Engineer: The target is 4a-hydroxytetrahydrobiopterin dehydratase from Pichiaceae: MSKKLAIHEIEKLLAGLTEPSAVAPSPYLWRQIKDVDRNEALARRFKFKSFEDTWAFLTKVSLRSHLLGHHPKITTVYNVVDMELTTHDVSGLTTLDFKMASRFSRYAKDLGEKYD

The starting antibody Fv, numbered sequentially along each chain, is: VH: QVQLVQSGAEVKKPGASVKVSCKASGYTFRESDLSWVRQAPGQGIEWMGWIIIEIDSTNYAQKVQGRVTMTTDRSTSTAYMDLRSLRSDDTAVYYCARWGEYYDPRKGGYVTFYVWGQGTTVTVSS VL: DVVMTQSPLSLPVTLGQPASISCRSSQSLLDYKGNNELNWFQQRPGQSPRRLIYKASNRASGVPDRFSGSGSGTDFTLKISRVEAEDVGFYYCMQRLDLPHTFGGGTKVEIK

Predicted structure:
Amino acid sequence: MSKKLAIHEIEKLLAGLTEPSAVAPSPYLWRQIKDVDRNEALARRFKFKSFEDTWAFLTKVSLRSHLLGHHPKITTVYNVVDMELTTHDVSGLTTLDFKMASRFSRYAKDLGEKYD
Amino acid sequence: QVQLVQSGAEVKKPGASVKVSCKASGYTFRESDLSWVRQAPGQGIEWMGWIIIEIDSTNYAQKVQGRVTMTTDRSTSTAYMDLRSLRSDDTAVYYCARWGEYYDPRKGGYVTFYVWGQGTTVTVSS
Amino acid sequence: DVVMTQSPLSLPVTLGQPASISCRSSQSLLDYKGNNELNWFQQRPGQSPRRLIYKASNRASGVPDRFSGSGSGTDFTLKISRVEAEDVGFYYCMQRLDLPHTFGGGTKVEIK
Repeated sequence: MSKKLAIHEIEKLLAGLTEPSAVAPSPYLWRQIKDVDRNEALARRFKFKSFEDTWAFLTKVSLRSHLLGHHPKITTVYNVVDMELTTHDVSGLTTLDFKMASRFSRYAKDLGEKYD
Repeated sequence: QVQLVQSGAEVKKPGASVKVSCKASGYTFRESDLSWVRQAPGQGIEWMGWIIIEIDSTNYAQKVQGRVTMTTDRSTSTAYMDLRSLRSDDTAVYYCARWGEYYDPRKGGYVTFYVWGQGTTVTVSS
Repeated sequence: DVVMTQSPLSLPVTLGQPASISCRSSQSLLDYKGNNELNWFQQRPGQSPRRLIYKASNRASGVPDRFSGSGSGTDFTLKISRVEAEDVGFYYCMQRLDLPHTFGGGTKVEIK
């Protein structure tokens, strides 16, 4: 949990993030990226039917992030959320990033996320 | 109240397999990590492996790598540890244990919990 | 693997007197957040272990304040300020910084 993941561990865990469906368009799937400081991160876009659902999602995300002491980068406009997860202190990804990615995928599914 | 209830004692012959169950209650099963450890008679405690249930990630101790499989059934909140090709030195009490942590801003730090099952005695003898 | 070494192996104590158990690790247990990933467990005769101390110095819920943990890096200590009859049993340190999670060999506390 507190250890930086090796590349093969990241690939295995990323393949296990099956929500949303494998048929979702690319920005709506979890993907590995590098941030501006060349740190490994997970990124995904979420989209909802309404602003109310979007804010419900953000409320659940924010409360969970605070409980875990680990906060994603969030950019939102109206019904779209772009999210990045990374563990800054290790300049990469940890199992916590993947646990949060899995949980937030469930939040989005439960709130009726969509993608076009 | 958090509880981990394990399956009953097993007597096995060398070369057989054993599957120990660990049924969880009192918390959301998927949200915690689950470890398996064992304690041979009159001896210390040895970690066997763990599963991060949320992401289905397993890690096994090298000593048992290749002989152990740790799985879960989320619908019944039950974890399983399957140990194959049993030897006499696998005789032990096997425990499942739940670990979790959260940041508590009122305390300014992390709070953790570590809860053990009651143990399952596995005896391997000819 | 991180090797955990406890001493003493056997600790006879007089009721009401302090007791001290040492645990040393072959590597620093400080994580990137500044926490020592060191736990102390108590195992009474015939029972499952229970957690006493987490992150080297924090008492788990329901653990009496006569138990305290200290240390950082590679050297850690569990103290019982006034030993009671119910404190008889085995005590184990465990690191969870790195896989595999490893335990000390144990310390038997008994009343003399």

Analyst: Every structure and binding outcome here is computed, not measured.

Engineer: Heavy Arg30 lies against the target's like-charged Arg106, and light Tyr32 against its Ser2, Thr87, Asp89 and Val90. Does binding survive heavy Arg30Lys with light Tyr32Trp?

Analyst: No, predicted binding weakens sharply, with no reliable pose. Tryptophan may crowd its site, but either substitution could be responsible.

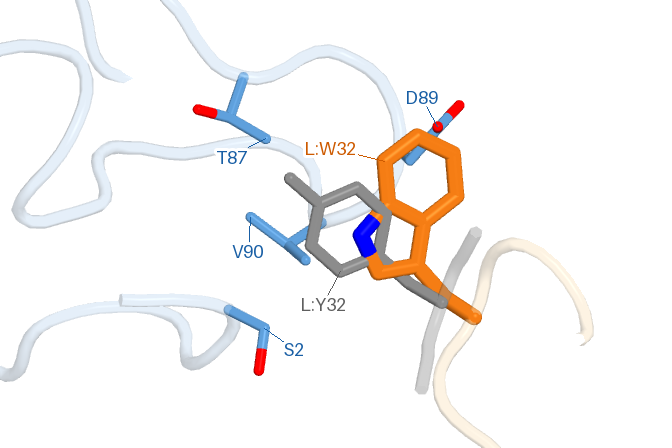
Light Tyr32Trp overlaid on the earlier pose near Ser2, Thr87, Asp89 and Val90, with the old side chain gray, the new orange and the target blue. In every panel, a dashed line is a polar contact in that particular model; the text follows the consensus of the predictions, so the two can differ.

Engineer: Heavy Ile52 packs against the target's Thr95 and Lys99. Does heavy Ile52Phe with Arg30Ile compromise binding?

Analyst: Yes, severely in the prediction, and placement becomes uncertain. The ring may be too bulky there.

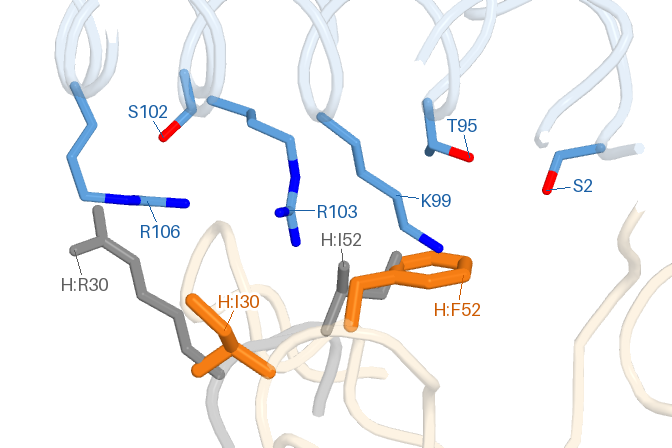
Heavy Ile52Phe and Arg30Ile near target Thr95, Lys99 and Arg106.

Engineer: Light Asp31 grazes the target's Ser2. Where does light Asp31Ser with heavy Arg30Gln stand?

Analyst: Far behind the starting design, as modelled, without a dependable pose. Removing a likely repulsion should help, so the contacts don't explain this.

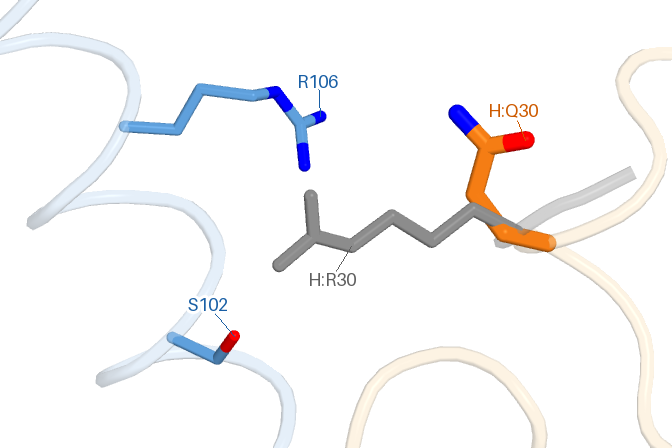
Heavy Arg30Gln near target Ser102 and Arg106.

Engineer: Heavy Trp99 touches the target's Met1, heavy Tyr102 its Leu67, and heavy Lys107 nothing steadily, while light Leu97 brushes its Ser2. Would heavy Trp99Ile, Tyr102Glu and Lys107Gly with light Leu97Tyr help or hurt?

Analyst: They are predicted to help, and all carry forward. The pose shifts. The new heavy residues make no steady contact, while light Tyr97 forms a backbone hydrogen bond with the target's Met1.

Heavy Glu31 and Glu101 gain salt bridges to the target's Arg106 and Arg64, respectively, and heavy Tyr110 meets its Leu67. Heavy Tyr103 loses a backbone bond to that leucine, and light Tyr32 leaves the target's Ser2 and Thr87. Better charge pairing may explain the gain, though no substitution is isolated.

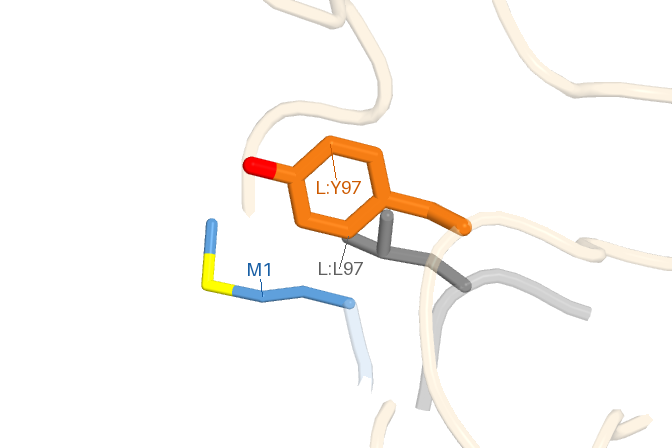
Light Leu97Tyr beside target Met1, with the old binder overlaid on the new pose.

Engineer: Heavy Arg106 has no steady contact, and heavy Tyr110 rests on the target's Leu67. If I introduce heavy Arg106Lys and Tyr110Gly, does binding go down?

Analyst: No, predicted binding goes up, making this the running best. Heavy Lys106 makes no steady contact, but heavy Gly110 bonds backbone to backbone with the target's Leu67. Heavy Glu101 now packs against the target's Leu68, while heavy Tyr103 meets its His66 and hydrogen-bonds to its Leu63 backbone. Glycine plausibly lets the loop settle closer.

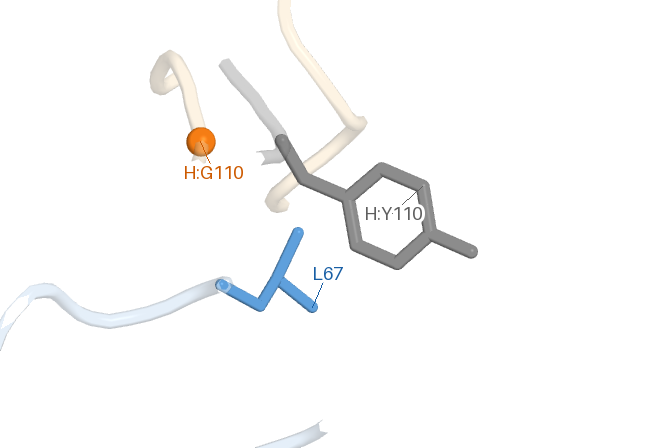
Heavy Tyr110Gly beside target Leu67.

Engineer: Heavy Glu101 and Tyr103 hold those contacts, and light Leu99 skims the target's Met1. Is a design with heavy Arg30Lys, Glu101Leu and Tyr103Leu plus light Leu99Ile stronger or weaker?

Analyst: Much weaker by prediction, with no trustworthy pose. Leucines can supply neither the salt bridge nor the side-chain hydrogen bond, which may matter.

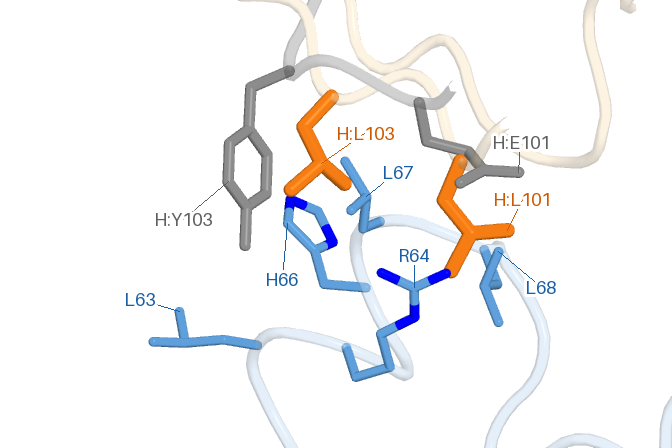
Heavy Glu101Leu and Tyr103Leu overlaid on the earlier pose near target Leu63, Arg64 and Leu67.

Engineer: Heavy Glu31 pairs with the target's Arg103 and Arg106, light Tyr32 grazes its Gly69, and light Tyr97 now lacks steady contact. Does binding survive heavy Glu31Asp and Tyr103Phe with light Tyr32Trp and Tyr97Leu?

Analyst: Yes, it is predicted to stay about level, so the running best stands. Heavy Asp31 keeps both bridges, and heavy Phe103 packs against the target's Leu63, His66 and Leu67, suggesting the ring matters more than the hydroxyl. Both light residues make only glancing contact.

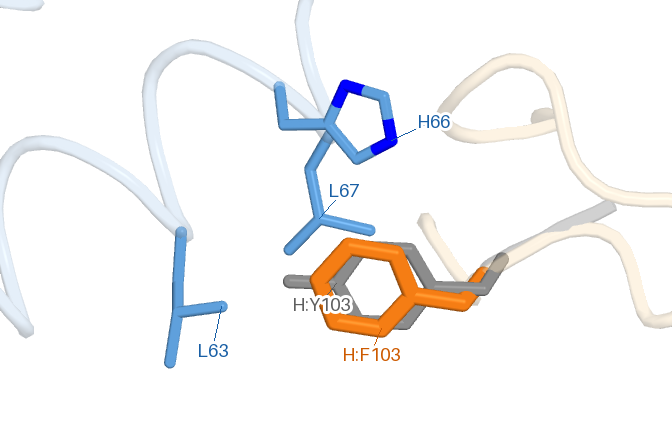
Heavy Tyr103Phe beside target Leu63, His66 and Leu67.

Engineer: Heavy Glu102 brushes the target's Leu67, which heavy Gly110 bonds to. Do heavy Arg30Ile, Glu102Val and Gly110Tyr with light Tyr32Ser compromise binding?

Analyst: Yes, in the model they do. Heavy Ile30 still touches the target's Arg106, heavy Val102 loses contact, and light Ser32 skims the target's Asp89. Heavy Tyr110 trades the backbone bond for packing, and heavy Tyr103 loses its hydrogen bond, suggesting a displaced loop.

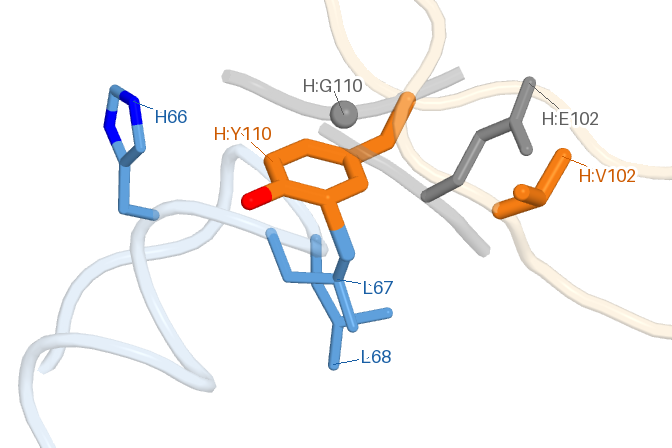
Heavy Gly110Tyr and Glu102Val near target His66, Leu67 and Leu68.

Engineer: Heavy Asp33 forms a salt bridge with the target's Lys99, and light Asp98 has no steady partner. Where do heavy Glu31Asp, Asp33Asn and Tyr103Leu with light Asp98Tyr stand?

Analyst: Far behind the running best in predicted binding. Heavy Asn33 keeps only a hydrogen bond to that lysine, and heavy Leu103 touches only the target's Leu67. Light Tyr98 reaches the target's Met1, apparently too little to offset the lost charge and ring.

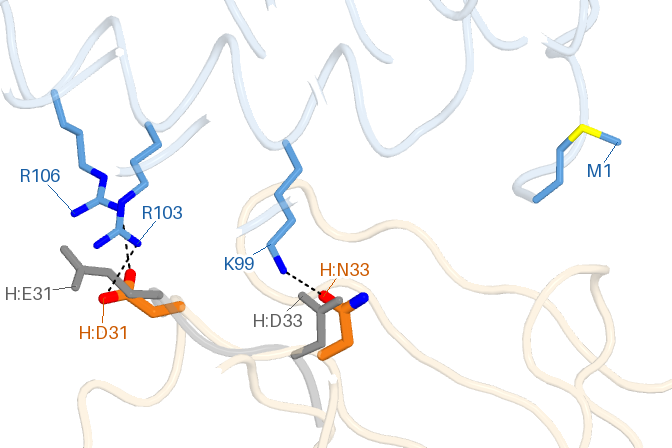
Heavy Glu31Asp and Asp33Asn near target Lys99, Arg103 and Arg106.

Engineer: Would heavy Asp33Gly and Gly110His, at the contacts with the target's Lys99 and Leu67, help or hurt?

Analyst: They are expected to hurt badly, and no convincing pose emerges. One removes a salt bridge, and the other may crowd the backbone contact.

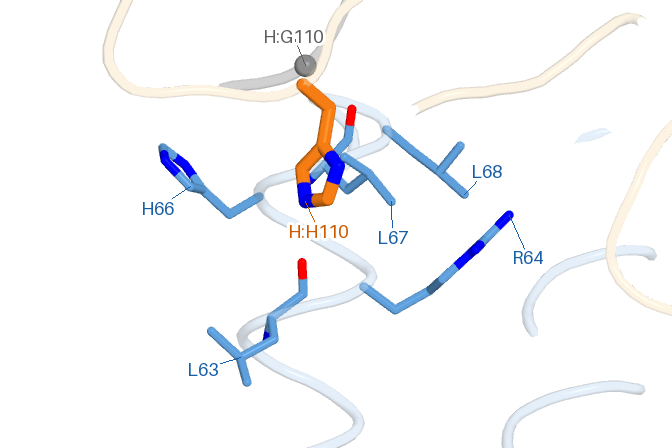
Heavy Gly110His overlaid on the earlier pose near target His66, Leu67 and Leu68.

Engineer: Heavy Ser57 just reaches the target's Thr95. If I combine heavy Ser57Thr with Asp33Ser, Glu101Asp and Tyr103Trp, does binding go down?

Analyst: Yes, predicted binding drops steeply, and the pose is unresolved. Serine lacks the charge, aspartate may fall short of the target's Arg64, and tryptophan may not fit.

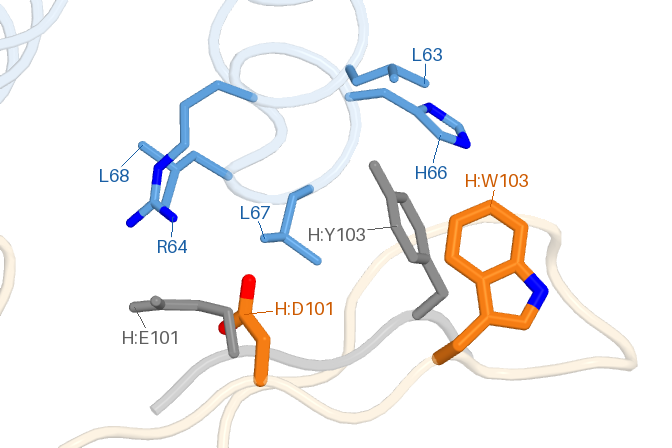
Heavy Glu101Asp and Tyr103Trp overlaid on the earlier pose near target Leu63, Arg64 and Leu67.

Engineer: Heavy Glu54 packs against the target's Lys99, Ser102 and Arg103, hydrogen-bonding to the serine and pairing with its Arg106. Heavy Gly109's backbone bonds to the target's His66. Are heavy Asp33Glu, Glu54Asp and Gly109Leu with light Tyr97Gly stronger or weaker?

Analyst: Far weaker, as computed. Both acids keep their bridges, and heavy Glu101 gains one to the target's Lys99. However, heavy Asp54 loses the packing, and heavy Leu109 swaps the target's His66 for its Leu67 and Leu68. Charge alone seems insufficient without the right fit.

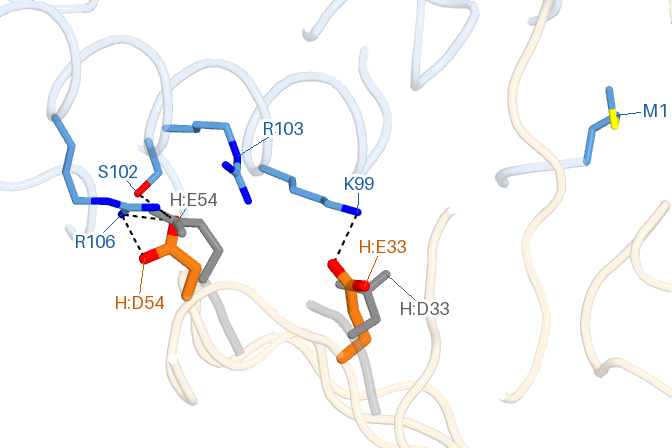
Heavy Glu54Asp and Asp33Glu near target Lys99, Ser102 and Arg106.

Engineer: Does binding survive heavy Glu54Val and Glu102Tyr, replacing that well-connected glutamate and the one grazing the target's Leu67?

Analyst: No, it weakens greatly in the prediction, leaving no clear pose. Valine's inability to make either polar contact is the likelier cause.

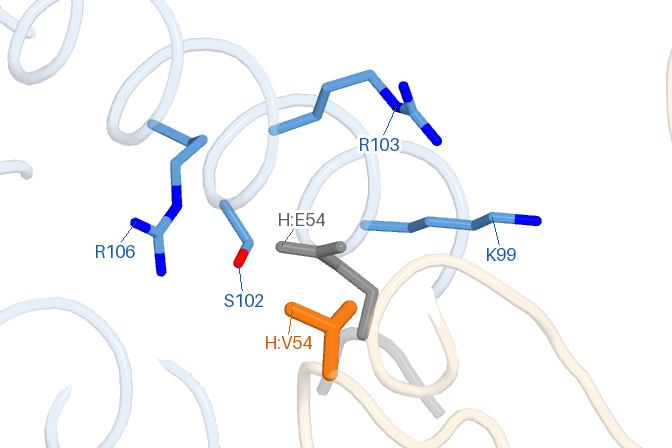
Heavy Glu54Val near target Lys99, Ser102, Arg103 and Arg106.

Engineer: Do heavy Glu31Asn, Asp33Met and Gly110Ala with light Asp98Asn compromise binding?

Analyst: Yes, the predicted loss is large and the placement unreliable. Neutral residues forfeit the bridges to the target's Lys99, Arg103 and Arg106, a probable cause.

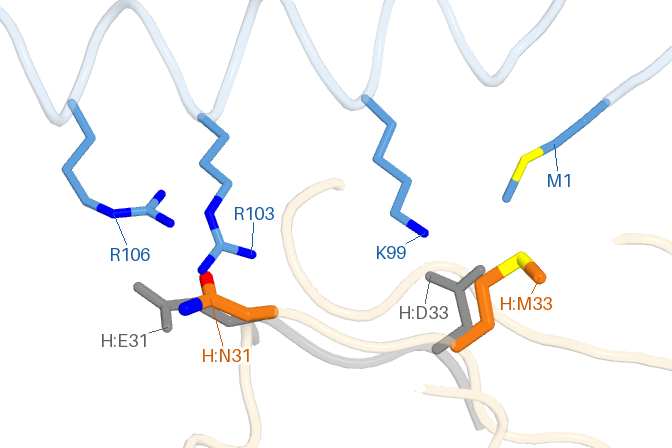
Heavy Glu31Asn and Asp33Met overlaid on the earlier pose near target Lys99, Arg103 and Arg106.

Engineer: Where does heavy Asp33Tyr, at the salt bridge, stand when paired with light Tyr97Val?

Analyst: Far behind by prediction, with no settled pose. Light Tyr97 has no steady contact to lose, so suspicion falls on replacing the aspartate.

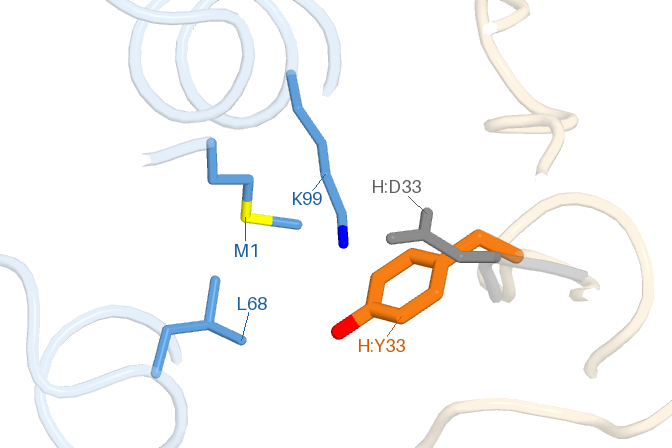
Heavy Asp33Tyr overlaid on the earlier pose near target Met1, Leu68 and Lys99.

Engineer: Heavy Leu34 and light Ala60 have no steady contacts. Would heavy Leu34Ile, Gly109Ser and Gly110Tyr with light Ala60Asp help or hurt?

Analyst: They are predicted to hurt. Heavy Tyr110 packs against the target's Leu67, but both glycines' backbone bonds disappear, as does heavy Tyr103's hydrogen bond. Side chains here probably hold the loop away.

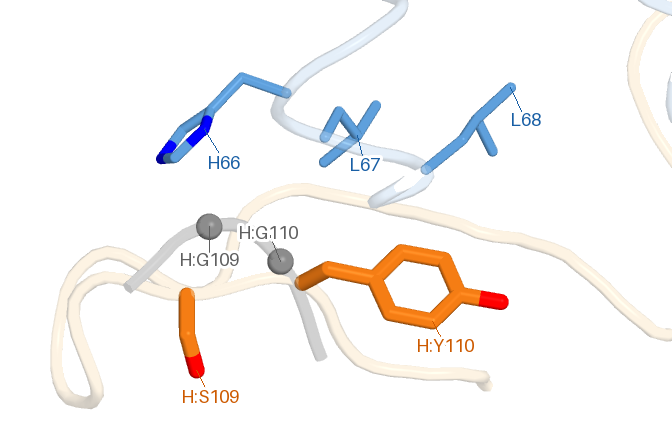
Heavy Gly109Ser and Gly110Tyr near target His66, Leu67 and Leu68.

Engineer: Which design is best overall, and what does this target want?

Analyst: The best carries heavy Trp99Ile, Tyr102Glu, Arg106Lys, Lys107Gly and Tyr110Gly with light Leu97Tyr. It has a confident modelled interface and is predicted to bind far better than the start: VH: QVQLVQSGAEVKKPGASVKVSCKASGYTFRESDLSWVRQAPGQGIEWMGWIIIEIDSTNYAQKVQGRVTMTTDRSTSTAYMDLRSLRSDDTAVYYCARIGEEYDPKGGGGVTFYVWGQGTTVTVSS VL: DVVMTQSPLSLPVTLGQPASISCRSSQSLLDYKGNNELNWFQQRPGQSPRRLIYKASNRASGVPDRFSGSGSGTDFTLKISRVEAEDVGFYYCMQRYDLPHTFGGGTKVEIK

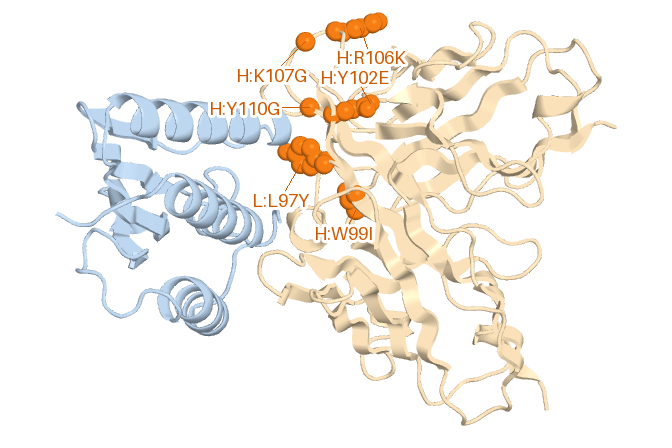
The final complex, with the target pale blue, the binder pale orange and substituted side chains as orange spheres.

Analyst: The predictions favor a heavy-chain interface with acids facing the target's basic helical residues: heavy Glu31 or Asp31 for Arg103 and Arg106, heavy Asp33 for Lys99, heavy Glu54 for Ser102 and Arg106, and heavy Glu101 for Arg64. Heavy Ile52 and Ile55 add nonpolar packing around the target's Thr95 and Lys99.

Against the target's His66 and Leu67, they favor tyrosine or phenylalanine at heavy 103 and glycines at heavy 109 and 110 for close backbone bonding. They disfavor neutralizing the acids, resizing those at heavy 33, 54 or 101, and enlarging the glycines. Heavy Arg30 is worth keeping despite facing a like charge, since every design replacing it falls behind. Substitutions always come in groups, so these individual preferences remain inferences.